Q: The target is an HTH arsR-type domain-containing protein: MARTTKTARTLEHPEVADFNLDTVMSALADPIRRQILTQLADGHDDQSCIAFDLPVSKSTSTHHFRVLREAGLIHQRYEGTSIFSTLRDEEMESRFPGLLVAVLNAQRAVAPEKFETALKGV

The starting minibinder is: MRDEEDFSREELDRWEEALEDALRLLTEYYRREGSLDSAAYKRLRSAFERMLDRVERMRRALA

Folding the sequences together gives this model.
């Protein structure tokens, strides 16, 4: 069982001019992805994917990070076998002023455990 | 778990304001650059509207 573990490939990220409204909104419409973004914004910036304690499988987490990257919401880089994520908040603000901040403020108005409870039935 | 009684009125007010600001802004972006028929817009709007309904129910639970 051999893994292709080459890290020479760079991850592709859209340019700010190519940020797409529907792609960004689709990425923001998922509560797990909003949790990831709030954690990055609240001082967990530049963290490996494995540092996030999310209520989903590892493969599902990888999918969420890819959706965020392809929408332009995060930048990801390899360091060895680890992948680290940082928020592209300044670029998102330049293309969609106020949008990311408004969505994240709505997401983090409550503590994470209160947030899960408050979202029952959503 | 007594989740609904843990929220203060101040927390609920802040959350409601944030949700209303977000809804106003995403609707404005879609009016300007997109379509209000967008599935992505409708999904996010519906999620935030349900959160607003939840805030209202929680506020009423504060006697």
């Amino acid at each position: 069982m051999a893994r292709t573990t080459k890290t020479a490939r760079t991850l592709e990220h859209p340019e700010v001019a190519d940020f797409n409204l529907d792609t960004v909104m689709s990425a923001l419409a998922d509560p797990i992805r909003r949790q990831i973004l709030t954690q990055l914004a609240d001082g967990h910036d530049d963290q490996s994917c494995i540092a996030f304690d999310l209520p989903v499988s590892k493969s599902t987490s990888t999918h969420h990070f890819r959706v965020l990257r392809e929408a332009g919401l995060i930048h990801q880089r390899y360091e060895g076998t680890s992948i680290f994520s940082t928020l592209r908040d300044e670029e998102m603000e330049s293309r969609f002023p106020g949008l990311l901040v408004a969505v994240l403020n709505a997401q983090r108005a409550v503590a994470p455990e209160k947030f899960e409870t408050a979202l029952k039935g959503v | 778990m007594r989740d609904e009684e843990d929220f203060s009125r101040e927390e609920l007010d802040r959350w409601e304001e944030a949700l209303e600001d977000a809804l106003r802004l995403l609707t404005e972006y879609y009016r300007r650059e997109g379509s209000l028929d967008s599935a992505a817009y409708k999904r996010l709007r519906s999620a935030f509207e349900r959160m607003l309904d939840r805030v209202e129910r929680m506020r009423r639970a504060l006697a």

Where does it sit?

A: Its two helices lie across a largely nonpolar site formed by target residues from Leu21 to Arg34 and from Arg95 to Val110. All structures and binding effects here are computed rather than measured, so they may be mistaken.

Q: With that design as the template, what are A22S and F48Y likely to do to binding?

A: Likely diminish it greatly. Binder Ser22 still meets target Ala102, but Tyr48 loses phenylalanine's contact with target Arg34 and only grazes Val103 and Ala106. Either new hydroxyl may be unwelcome in these nonpolar surroundings.

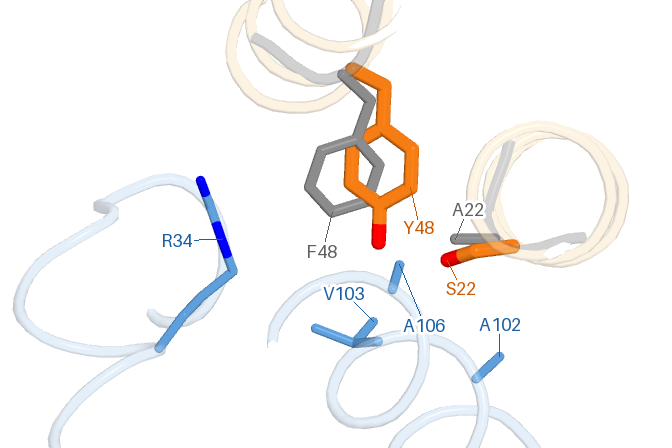
F48Y and A22S, with old side chains gray, new ones orange, and target Arg34, Ala102, Val103 and Ala106 blue. Dashes in these pictures mark polar contacts in a single prediction; some don't hold up in repeat predictions, and the text doesn't count them.

Q: Do A22T, G34A and M51F make the binder stick better?

A: No, predicted binding is far worse. In the template, Ala22 rests on target Ala102, while Gly34 and Met51 hardly reach the target. This mutant cannot be placed reliably, so contacts cannot explain the loss.

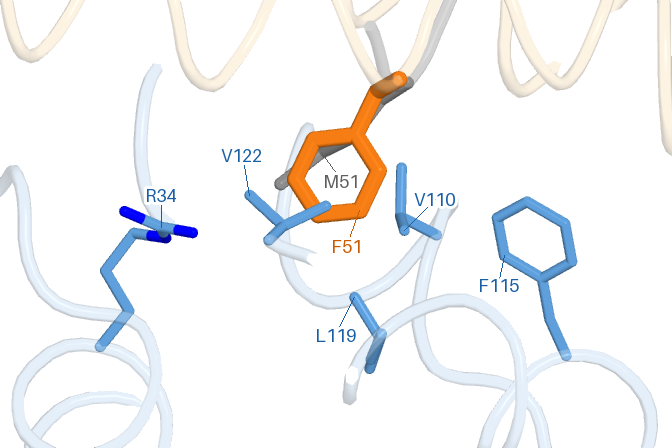
M51F with target Arg34, Val110, Phe115, Leu119 and Val122.

Q: Would Y30A and A39P hurt binding?

A: No, they're predicted to help, and this mutant becomes the template. Binder Ala30 gives up tyrosine's packing on target Leu21, Asp22 and Met25 and its hydrogen bond to Asp22. In exchange, binder Ser35 bonds to Asp22, and binder Leu26 and Glu33 reach target Leu99 and Leu21, respectively. Removing the ring may let its neighbours settle, or Pro39, which has no lasting target contact, may steady the start of the binder's second helix.

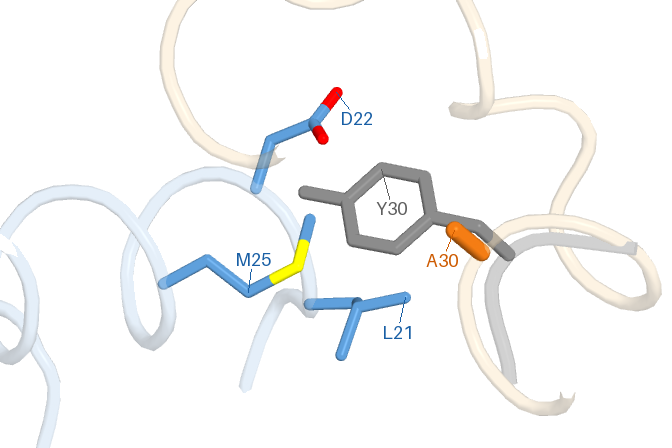
Y30A with target Leu21, Asp22 and Met25.

Q: With Y29F, S35L and F48L, is binding increased, decreased or unchanged?

A: About unchanged in the prediction, so the template stays. Binder Phe29 and Leu35 trade hydrogen bonds to target Pro97 and Asp22 for packing, Leu48 only brushes target Ala106, and binder Glu33 loses its salt bridge to target Arg95. The added nonpolar contact may offset these losses.

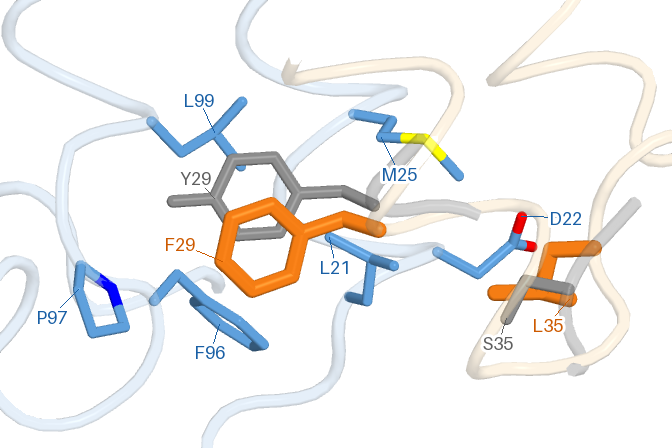
Y29F and S35L with target Leu21, Asp22, Met25, Phe96, Pro97 and Leu99.

Q: What are L25Y and A40H likely to do to binding?

A: Likely diminish it. Binder Tyr25 extends from target Gly98 to Leu99 and Ala102, and His40 keeps alanine's partners. However, binder Leu26, Ser35 and Phe48 lose target Met25, Asp22 and Arg34, respectively, suggesting that the extra bulk displaces other contacts.

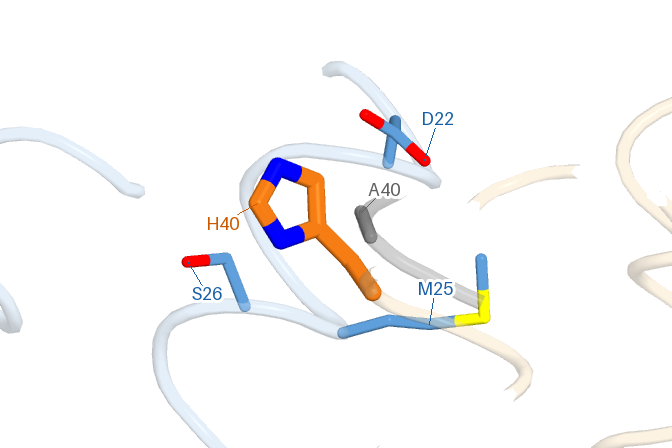
A40H with target Asp22, Met25 and Ser26.

Q: Do A22V, L26W and Y41Q improve the grip?

A: No, modelled binding is much worse. Binder Val22 adds target Val103, Trp26 exchanges target Leu99 for Leu21, and Gln41 leaves target Met25 to hydrogen-bond with Asp22. Binder Ser35 and Ala40 both lose that aspartate. Crowding along the first helix or poorer cover of Met25 could be responsible.

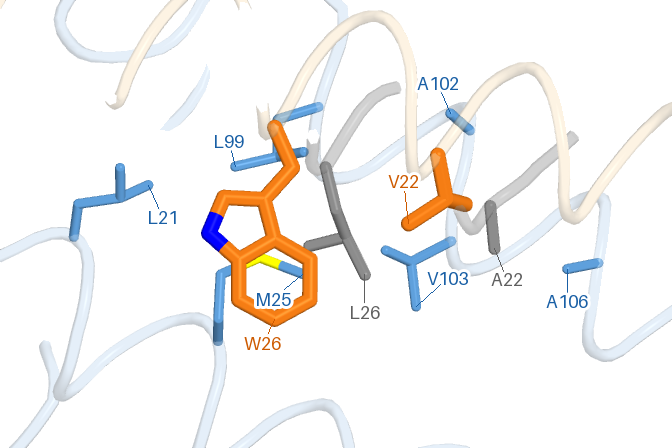
A22V and L26W with target Leu21, Met25, Leu99, Ala102 and Val103.

Q: Would L26Q and A30G hurt?

A: Yes, they're predicted to hurt badly, and no dependable bound arrangement emerges. The template's Leu26 lies against target Met25 and Leu99, a greasy patch that probably suits glutamine poorly. Glycine may also loosen the binder's first helix.

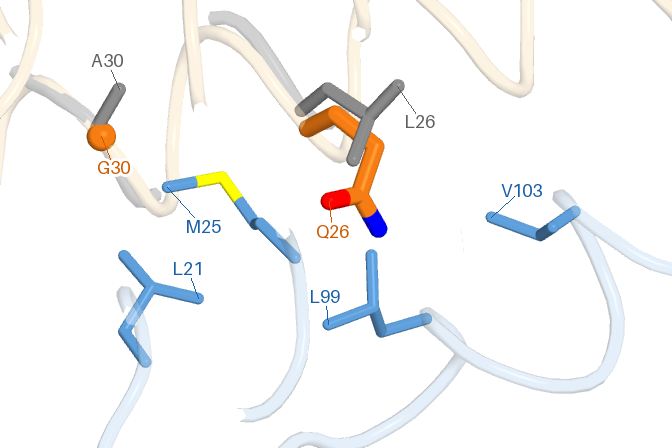
L26Q and A30G overlaid on the template's pose, with target Leu21, Met25, Leu99 and Val103.

Q: How would you classify the effect of W15F and L19I?

A: Predicted binding is essentially unchanged. Binder Phe15 and Ile19 retain packing on target Ala109 and Ala106, respectively. Tryptophan's hydrogen bond to the Ala106 backbone disappears, as do contacts with target Leu99 and Arg34 elsewhere, apparently at little cost.

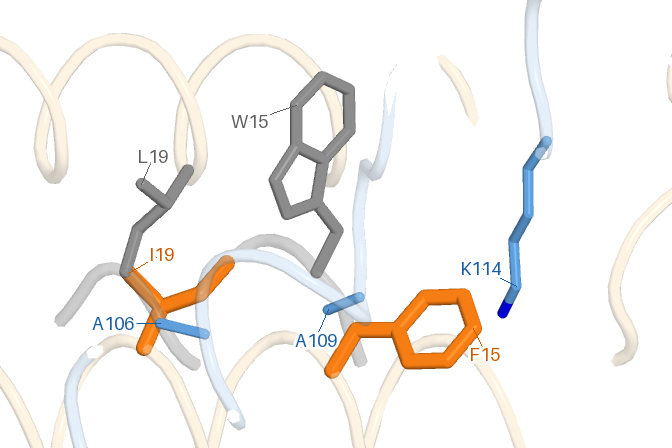
W15F and L19I with target Ala106, Ala109 and Lys114.

Q: What are E33K and L44F likely to do?

A: Likely weaken binding sharply. Binder Lys33 still touches target Leu21, but the charge reversal removes the salt bridge to target Arg95 and may repel it. Binder Phe44 keeps target Leu28 and Ala29 while exchanging Met25 for Val103. Either swap could account for the drop.

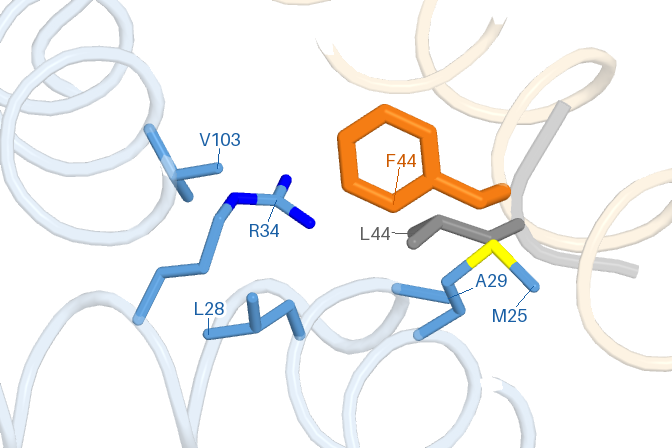
L44F with target Met25, Leu28, Ala29, Arg34 and Val103.

Q: Do W15A, Y29H and Y41F make it stick better?

A: Yes, predicted binding improves, making this the new template. Binder His29 preserves tyrosine's contacts, including the hydrogen bond to the backbone of target Pro97, and also packs against that proline. Binder Glu33 gains target Phe96. Binder Ala15 loses tryptophan's hydrogen bond but keeps target Ala109, and Phe41 stays on target Met25. A closer fit at the target's loop is plausible, though no single swap can take the credit.

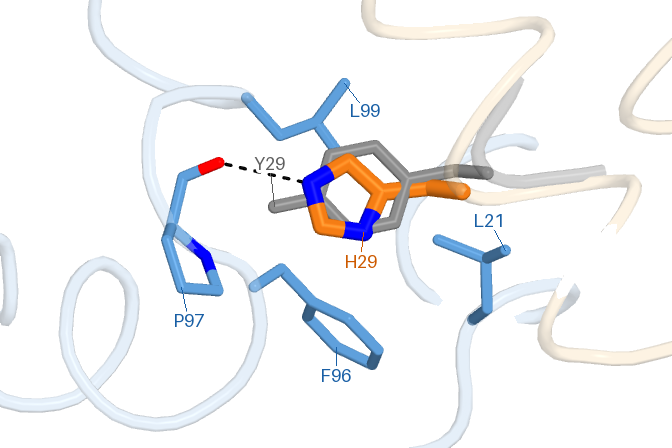
Y29H with target Leu21, Phe96, Pro97 and Leu99.

Q: Would A40G and M51D hurt?

A: No, likely no real effect. Binder Gly40 replaces alanine's packing on target Asp22, Met25 and Ser26 with a backbone hydrogen bond to Asp22, perhaps an even trade. Binder Asp51 touches target Val110, as methionine does.

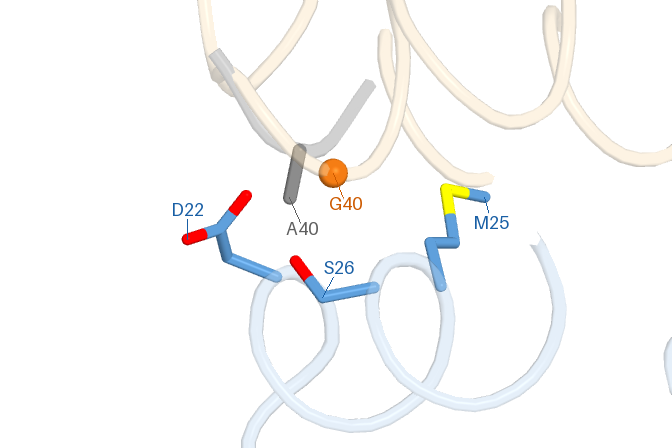
A40G with target Asp22, Met25 and Ser26.

Q: Pair A40G with F48L instead: increased, decreased or unchanged?

A: Computed binding is roughly unchanged. Gly40 makes the same trade, while binder Leu48 loses target Arg34 and Val103 and only skims Ala106. Leucine is again tolerated, suggesting that the aromatic ring is dispensable.

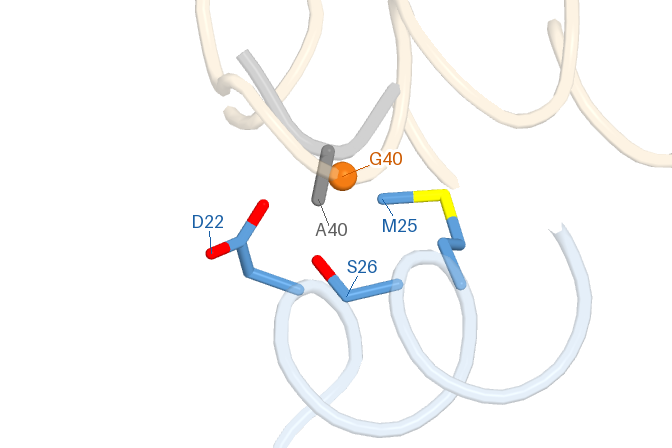
A40G beside target Asp22, Met25 and Ser26.

Q: What are E4A and L19V likely to do to binding?

A: Likely nothing. Binder position 4, in a loop, has no persistent target contact either way. The shorter Val19 lets go of target Val110 but holds Ala106, which seems sufficient.

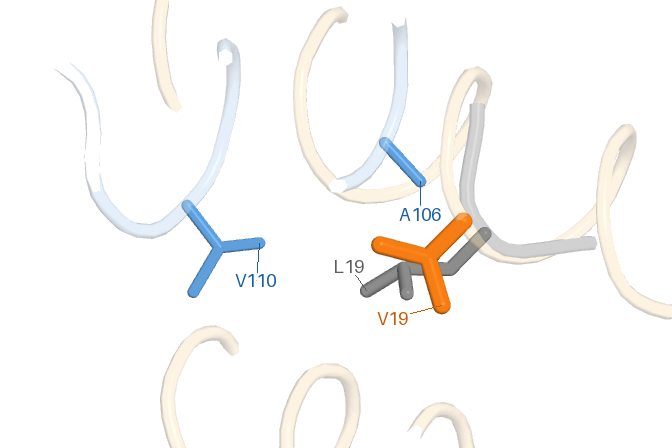
L19V with target Ala106 and Val110.

Q: Does combining L19V with A40G tighten binding?

A: No, it's expected to stay roughly where it is. Binder Val19 now scarcely reaches target Ala106 and Val110, and binder Ser35 loses its bond to target Asp22. New hydrogen bonds from binder Gly40 to Asp22 and binder Arg43 to target Ser26 may compensate.

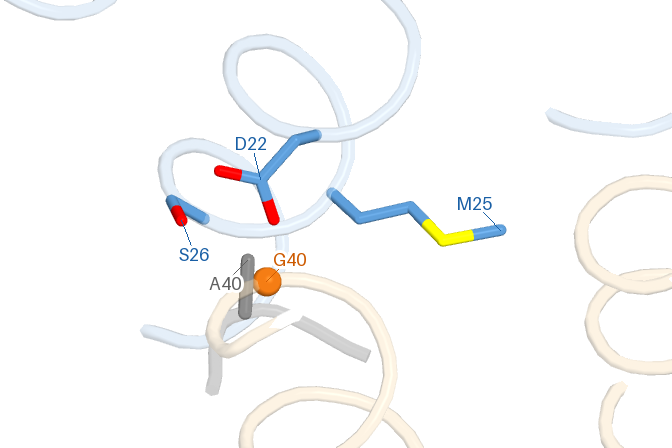
A40G near target Asp22, Met25 and Ser26.

Q: Would R2Y, A40G and A47S hurt?

A: No, little effect is predicted. Binder Tyr2 reaches target Glu113, Lys114 and Thr117, where arginine has no stable contact. Ser47 hydrogen-bonds to target Arg34, and Gly40 repeats its trade. Lost contacts with target Leu99 and Phe96 may cancel the gains, and the template stays.

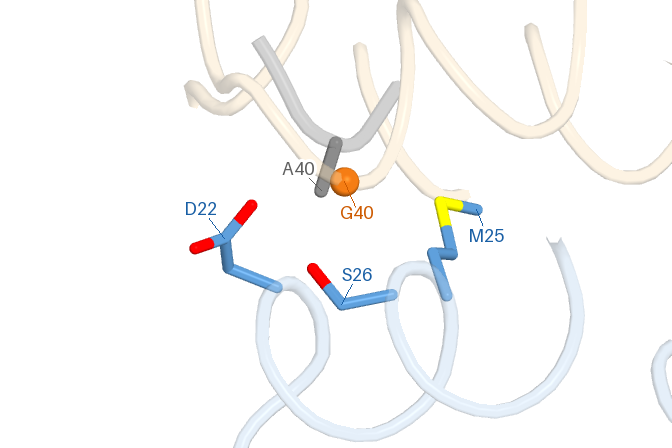
A40G alongside target Asp22, Met25 and Ser26.

Q: How would you classify binding with R2T and S38P?

A: Decreased, by prediction. Binder Thr2, like arginine, finds no regular partner. Binder Pro38 touches target Asp22 but cannot donate serine's hydrogen bond. That loss, or proline's constraint on the loop, is a plausible cause.

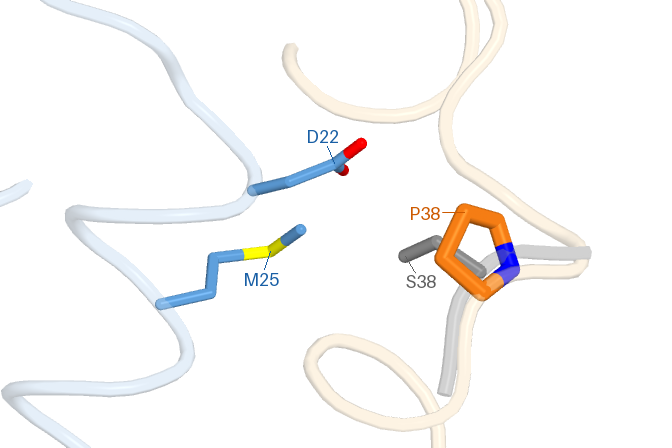
S38P with target Asp22 and Met25.

Q: Which design comes out best overall?

A: The one carrying W15A, Y29H, Y30A, A39P and Y41F, predicted to bind far better than the start, with a confidently modelled interface: MRDEEDFSREELDRAEEALEDALRLLTEHARREGSLDSPAFKRLRSAFERMLDRVERMRRALA

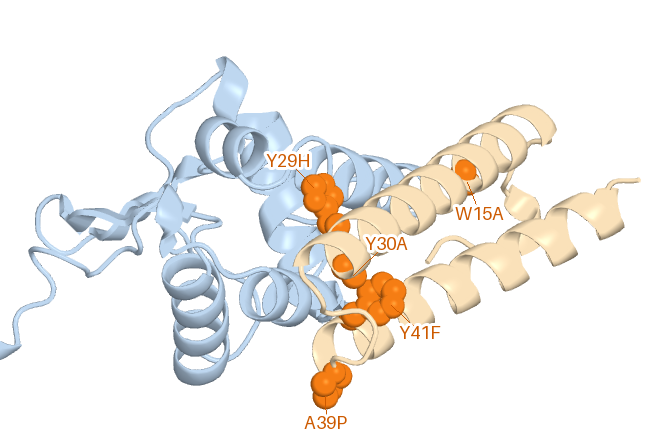
The final complex, with the target pale blue, the binder pale orange and side chains that differ from the start as orange spheres.

Q: So what does this target want from a binder?

A: The predictions favor a closely fitting nonpolar face of modest side chains. On the binder's first helix, that means a small Ala22 against target Ala102 and an aliphatic Leu26 against target Leu99. On the second, Phe41 and Leu44 cover target Met25, with leucine also reaching Leu28 and Ala29, while position 40 suits alanine or glycine.

They also favor a few polar anchors: binder His29 bonding to the backbone of target Pro97, an acidic Glu33 facing target Arg95, and hydrogen-bond donors such as Ser35 and Ser38 around target Asp22. Binder positions 15, 19, 30 and 48 can accept smaller nonpolar residues than they start with.

The predictions disfavor mutants with larger residues at binder positions 22, 25, 40 or 44, tryptophan or glutamine at 26, lysine at 33, or proline at 38. Each of those swaps comes with others, so individual blame is an inference. Extra contacts alone do not reliably improve predicted binding, especially when they displace existing ones.